The starting design is a 114-residue nanobody modelled against a HEPN domain-containing protein. Its CDR loops lie along a helical stretch of the target, and its framework reaches a neighbouring loop.

Target: MSQIQALIEKARRYLRSADLLIHDGDYDSAVSRSYYAMFYSAEAALLKKEMTFTSHKAVISAFGRYFVKTGIFDKRLGRDLNIIFGERQLGDYESNFSISKDNARHAFESARGFVDQVAEWLKSDLSDD

Starting design: DVQLQESGGGLVQAGGSLRLSCAASGSVTSVTYSGWWRQAPGKEREFVARIYGGEDTELADSVKGRFTISIDSAENTLALQMNRLKPEDTAVYYCFAFDGGIYWGQGTQVTVSS

Here is the predicted structure of the unmutated complex.
């Protein structure tokens, strides 16, 4: 299994975990898993272009620069990745608020769509360059 | 640090309107995104609206068609226009911004009477 394929498989496993966590009522954890699913799929796309980074901010910035601003992916993918990055921080650092079920479900659906689009691009003839 | 201060909350009859404002100490147009969350007594906090990149807006399904989010860059404020208010809109409304970190206002009470 290639490193790119391993990242996509990990992203898919994290999506399954997020769905289970929503059913368990652990919405903060579900958002975190949804974020990492998007993050690992963004890393897979960057790795296809032979790029790796050491921080979350660098990965997110590079995805925007090399895949969104170039028109490879719709600008909504860059938006969704940035929004869920902030929502993960809500769950990690904000004791005054808890993530709702509706927010966790929305994050999960956004992450599933994100992973699906990146995985499709990785399979296409355009990604072989 | 970005400091946020809400205003415009209060008591309004069902069917009425309110406009919330959020003043920011930094530029409200330079943050990654900003928006509004709300919390009713005994309920989970819920997303109300966000604006990304200063122009890309999203509203919760429960408020679509009734609420509008906007930025007034001349006043450096984030606004939430709330029309056709219902008793279930009663909550504390919190302004927030994300710019590498999360910043919250103190909240403003909105009460919608029948």
């Amino acid at each position: 299994m290639s490193q790119i394929q391993a990242l996509i498989e990990k992203a898919r496993r994290y999506l399954r975990s997020a769905d289970l966590l929503i059913h368990d009522g652990d919405y903060d954890s579900a958002v975190s898993r949804s974020y990492y699913a998007m993050f690992y799929s963004a890393e897979a796309a960057l790795l296809k272009k032979e790029m790796t980074f050491t921080s979350h901010k660098a990965v997110i910035s590079a995805f925007g620069r090399y895949f969104v601003k170039t028109g490879i992916f719709d600008k909504r993918l860059g938006r969704d990745l940035n929004i869920i990055f902030g929502e993960r921080q809500l769950g990690d650092y904000e004791s005054n608020f808890s993530i709702s079920k509706d927010n966790a479900r929305h994050a999960f659906e956004s992450a599933r769509g994100f992973v699906d689009q990146v995985a499709e691009w990785l399979k296409s003839d355009l990604s072989d360059d | 640090d970005v400091q946020l201060q809400e205003s415009g909350g209060g008591l309004v009859q069902a069917g009425g309107s309110l406009r919330l404002s959020c003043a920011a100490s930094g530029s409200v147009t330079s943050v990654t995104y900003s928006g509004w969350w709300r919390q009713a007594p005994g309920k989970e906090r819920e997303f109300v609206a966000r604006i990304y990149g200063g122009e890309d807006t999203e509203l919760a399904d429960s408020v679509k068609g009734r609420f509008t989010i906007s930025i007034d860059s001349a006043e450096n404020t984030l606004a939430l226009q709330m029309n056709r208010l219902k008793p279930e809109d009663t909550a504390v409304y919190y302004c927030f911004a994300f710019d590498g970190g999360i910043y919250w206002g103190q909240g403003t009470q909105v009460t919608v009477s029948s």

Numbering runs sequentially along each chain, not by an antibody scheme. The binder's CDR1 and CDR2 meet target residues Arg79, Asn82, Ile83 and Glu87, while CDR3 covers Phe85, Gly86, Gln89 and Leu90. In the framework, Trp37 touches the target's Leu90, Arg45 its Phe97, and Trp104 both. All structures and outcomes here are computed, and none has been confirmed by experiment. Each trial modifies the baseline, the best design so far, and is compared with it.

Trial 1 pairs Tyr33Arg in CDR1 with Tyr52Asp in CDR2, and predicted binding trails the baseline by far. Tyr33 normally rests against the target's Ile83 and hydrogen-bonds to its backbone, while Tyr52 lies against target Arg79 and Asn82. With charges replacing both rings, no reliable complex emerges, and either substitution could be responsible.

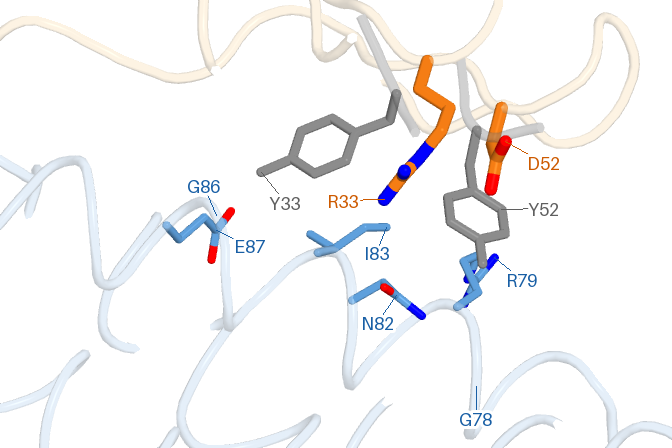
Tyr33Arg and Tyr52Asp laid onto the baseline pose near target Arg79, Asn82 and Ile83, with old side chains gray, new ones orange and target residues blue. Throughout, dashed lines are the polar contacts of just the one model drawn; the description keeps to bonds found in a majority of the models.

Trial 2 makes Phe98Asn in CDR3, and the predicted consequence is a large loss. The phenyl ring covers the target's Phe85, Gly86 and Gln89, whereas the asparagine variant cannot be placed with confidence. Glycine leaves a helix surface exposed, and a flat ring probably covers it better than a small amide.

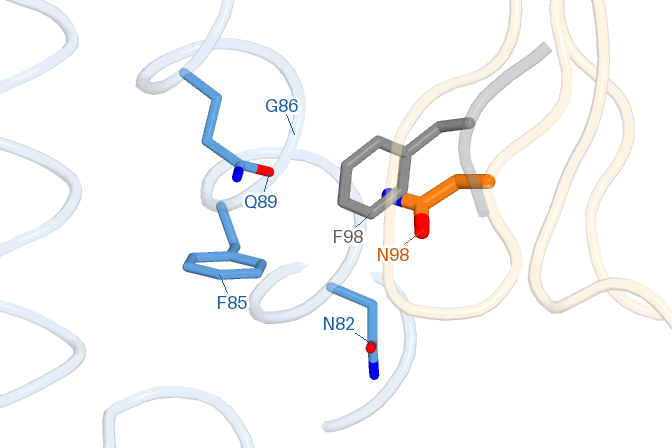
Phe98Asn beside target Phe85, Gly86 and Gln89.

In trial 3, Phe98Ser yields a much looser binder in the prediction. Serine is smaller still, offering little surface to the same three target residues, and the binding mode is again uncertain.

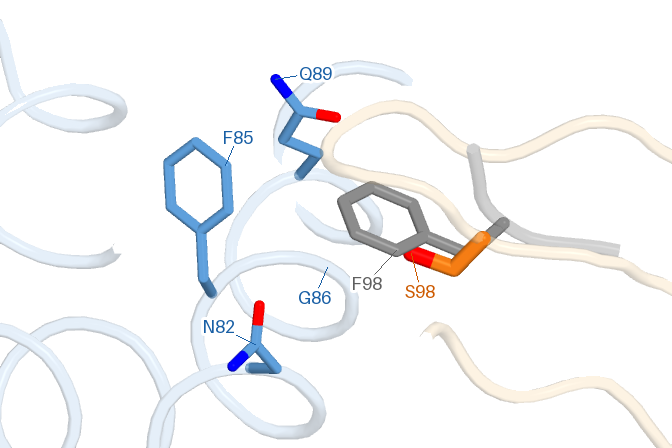
Phe98Ser with target Phe85, Gly86 and Gln89.

Trial 4 combines Tyr33Phe with Arg50Lys, and the computed verdict is much worse binding. The first removes the hydroxyl from the ring beside the target's Ile83. The second shortens a CDR2 side chain that touches Ile83 and forms a salt bridge with target Glu87. Lysine keeps the charge but lacks arginine's flat guanidinium group. No dependable pose results, and the two effects cannot be separated.

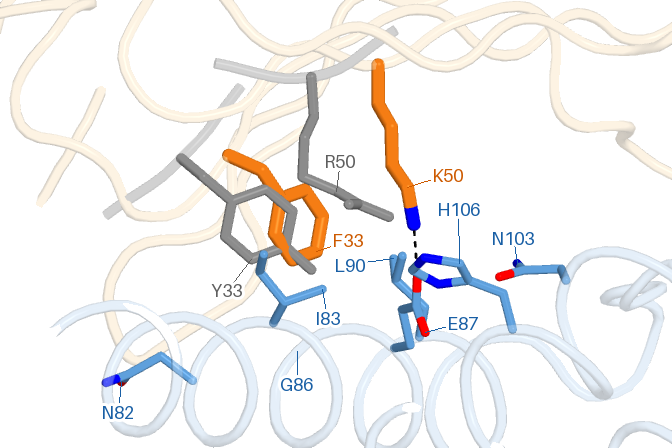
Tyr33Phe and Arg50Lys around target Ile83 and Glu87.

Trial 5 examines Tyr52Asp alone, and the predicted result is a large loss, with no convincing pose. This substitution is therefore enough to disrupt the modelled complex. Aspartate might seem a natural partner for the target's Arg79, but the binder's Asp56 already pairs with it, and the tyrosine's broad surface appears more useful than a second charge.

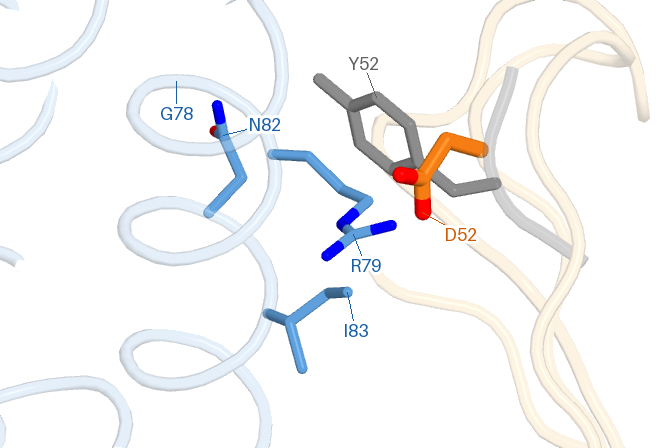
Tyr52Asp near target Arg79 and Asn82.

With Arg50Ile and Tyr52Asn in trial 6, modelled binding falls far below the baseline. Isoleucine cannot form the salt bridge to the target's Glu87, and asparagine offers no ring to its Arg79 and Asn82. The pose is unresolved, and either loss could account for that.

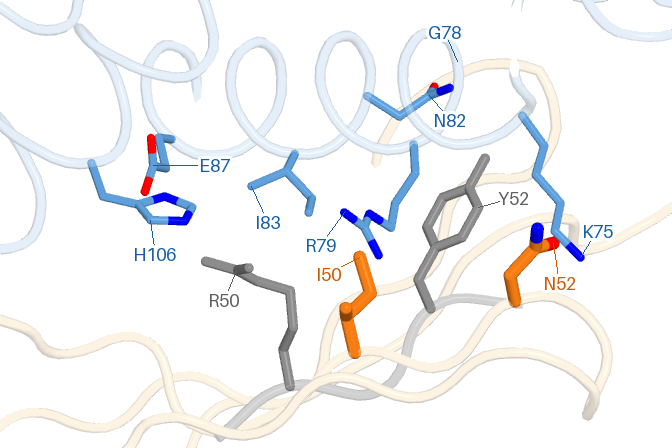
Arg50Ile and Tyr52Asn facing target Arg79, Asn82, Ile83 and Glu87.

Trial 7, Tyr52Gly, brings a large predicted loss. Nothing replaces the ring against the target's Arg79 and Asn82, and no trustworthy complex forms. Since glycine adds no charge, the missing ring is the likely common problem at position 52.

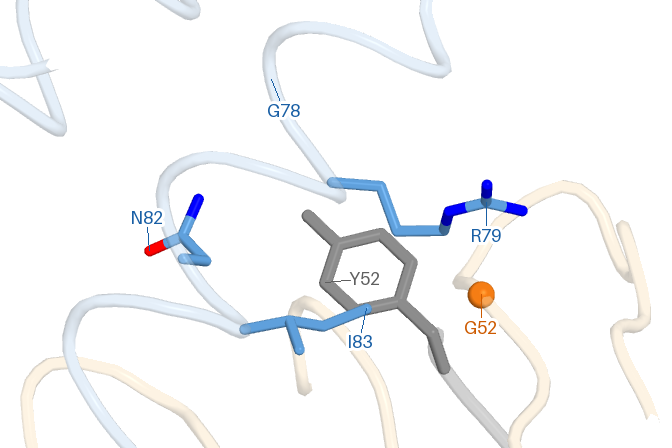
Tyr52Gly with target Arg79 and Asn82.

In trial 8, Phe98Tyr gives a binder predicted to be looser. The ring still covers the target's Phe85 and Gly86, and a hydrogen bond replaces its packing against Gln89. The binder's Glu44 also picks up target Ser98. The contacts alone do not explain the decline, though the cost of taking a hydroxyl out of water may outweigh the new bond.

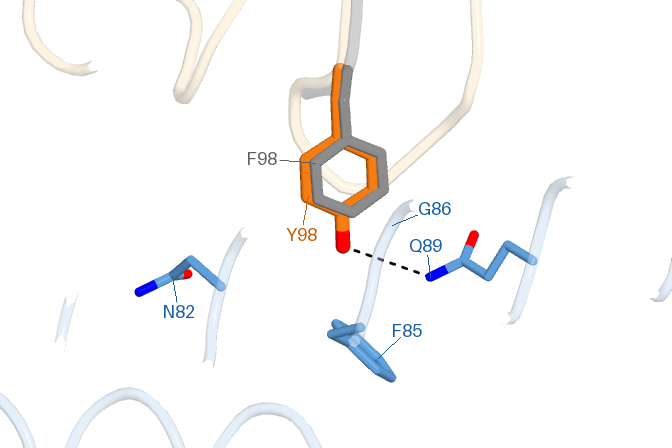
Phe98Tyr among target Phe85, Gly86 and Gln89.

Trial 9 joins Phe98Tyr to Gly101Asp, also in CDR3, and computed binding worsens. Gly101 only grazes the target's Gln89, whereas Asp101 forms a salt bridge with its Lys57. Tyr98 keeps target Phe85 and Gly86 but loses Gln89. The added charge pair does not bring the tyrosine variant back to the baseline.

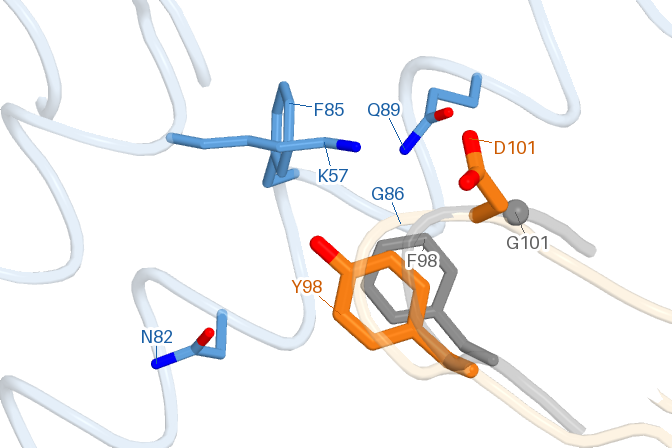
Phe98Tyr and Gly101Asp near target Lys57, Phe85, Gly86 and Gln89.

Trial 10 tests Tyr33Leu, and the prediction is a large loss relative to the baseline, still the starting design. Leucine is hydrophobic, like the target's Ile83, yet the variant has no well-defined pose. It gives up both the hydrogen bond and the ring, so hydrophobicity alone seems insufficient here.

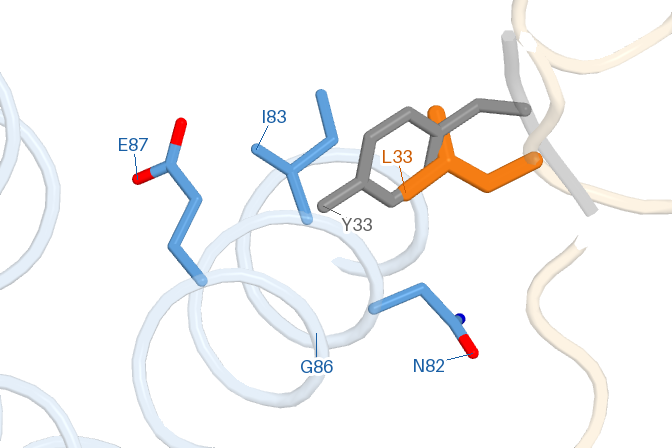
Tyr33Leu next to target Ile83.

Trial 11 introduces Glu58Phe in CDR2 and Gly101Arg in CDR3, and predicted binding surpasses the baseline. Glu58 hardly reaches the target's His106, but Phe58 lies against it, a plausible pairing of rings. Arg101, like the glycine, only brushes target Gln89. Elsewhere, Tyr33 gains a hydrogen bond to the target's Glu87 backbone, Glu44 meets its Asn96 and Phe97, and Tyr52 loses its Asn82. The contacts point toward Phe58, but neither substitution is tested alone. Both enter the baseline.

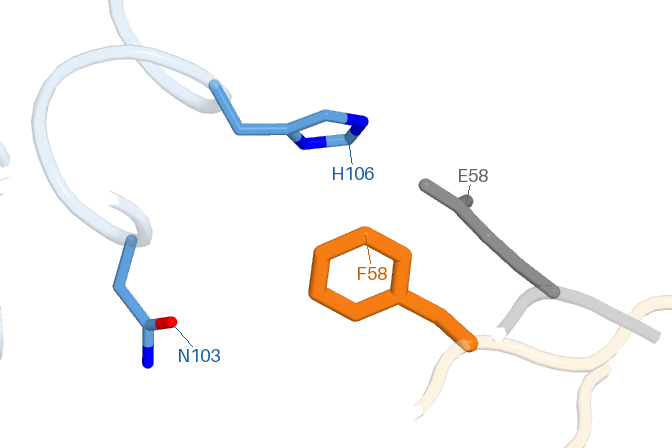
Glu58Phe with target Asn103 and His106.

Trial 12 makes Asp56Gln and Phe98Trp, for a large predicted loss. Glutamine removes the charge that pairs with the target's Arg79, and tryptophan may be too bulky for the patch at its Phe85, Gly86 and Gln89. With no credible pose and two changes, the cause stays open.

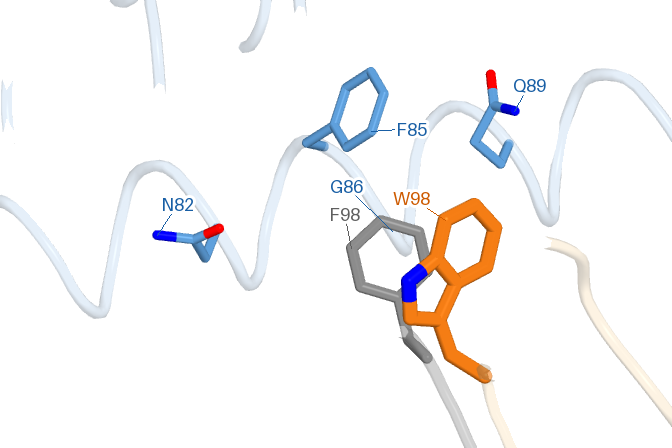
Phe98Trp beside target Phe85, Gly86 and Gln89.

In trial 13, Ile102Trp in CDR3 yields a binder predicted to be tighter. Isoleucine touches the target's Gln89 and Leu90. Tryptophan keeps both, extends over Gly86 and hydrogen-bonds to its backbone, so the indole probably helps by supplying surface and a donor together. Meanwhile, Tyr52 regains target Asn82 as Thr32 loses it, and Tyr33 loses both a contact with Gly86 and its hydrogen bond to Ile83. Trp102 is carried forward.

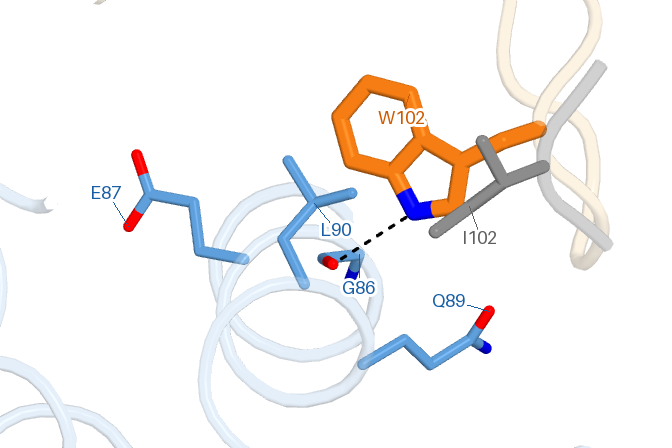
Ile102Trp along target Gly86, Gln89 and Leu90.

Trial 14 makes Tyr33Phe alone, and computed binding improves. Both rings rest against the target's Ile83, and in this baseline the hydroxyl has no hydrogen bond to the target, so it may be dispensable. Thr32 recovers target Asn82 while Tyr52 loses it, and the binder's Phe47 loses target Asn103. This result casts suspicion on Arg50Lys in trial 4, although the background differed there. Phe33 joins the baseline.

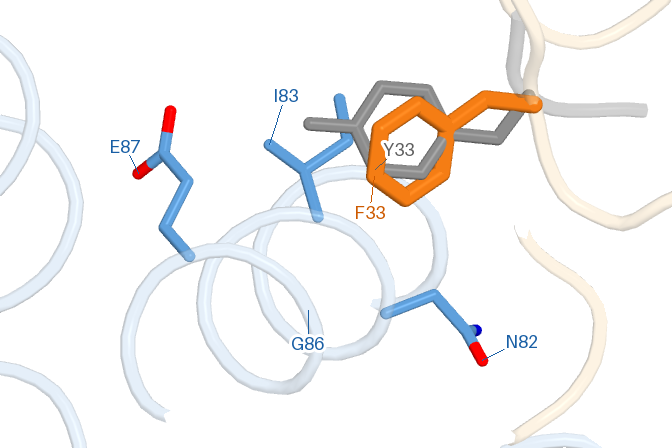
Tyr33Phe next to target Asn82 and Ile83.

Trial 15 examines Arg50Phe, and the predicted result is a large loss. A ring could in principle cover the target's Ile83, but it cannot form a salt bridge with Glu87, and the complex loses any reliable pose. Given the earlier lysine and isoleucine variants, arginine's combination of charge and reach probably matters.

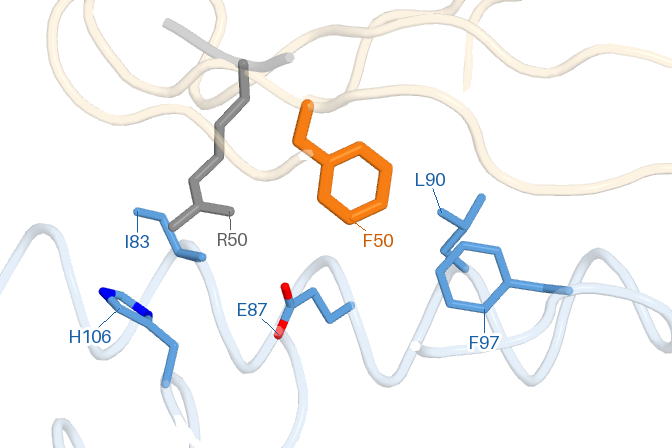
Arg50Phe facing target Ile83 and Glu87.

The best design comes from trial 14 and carries Tyr33Phe, Glu58Phe, Gly101Arg and Ile102Trp. Its interface is confidently modelled, and its predicted binding is far better than at the start.

Final design: DVQLQESGGGLVQAGGSLRLSCAASGSVTSVTFSGWWRQAPGKEREFVARIYGGEDTFLADSVKGRFTISIDSAENTLALQMNRLKPEDTAVYYCFAFDGRWYWGQGTQVTVSS

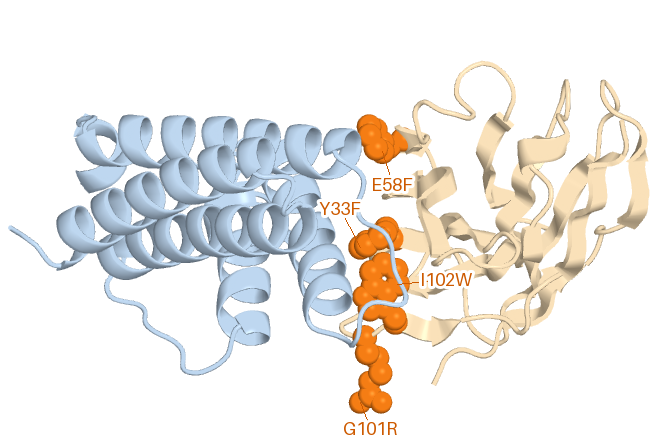
The whole final complex, with the target pale blue, the binder pale orange and the side chains that differ from the start as orange spheres.

For this target, the predictions favor aromatic rings along the helical surface, flanked by salt bridges. Binder position 98 does best with phenylalanine over target Phe85, Gly86 and Gln89, and position 102 with tryptophan over Gly86 and Leu90. Position 33 favors a ring against target Ile83, preferably phenylalanine once the other gains are in place, and position 52 favors tyrosine against target Arg79. Arg50 is best kept for the target's Glu87. Asp56, paired with target Arg79, and Phe58, against target His106, also belong to the favored design, though neither is tested alone. The framework's Trp37, Glu44, Arg45 and Trp104 complete the interface around the target's Phe97 loop.

The predictions disfavor small side chains at 52 and 98, a hydroxyl on the ring at 98, leucine at 33 and loss of the arginine at 50. An added hydrogen bond or salt bridge does not by itself ensure better predicted binding.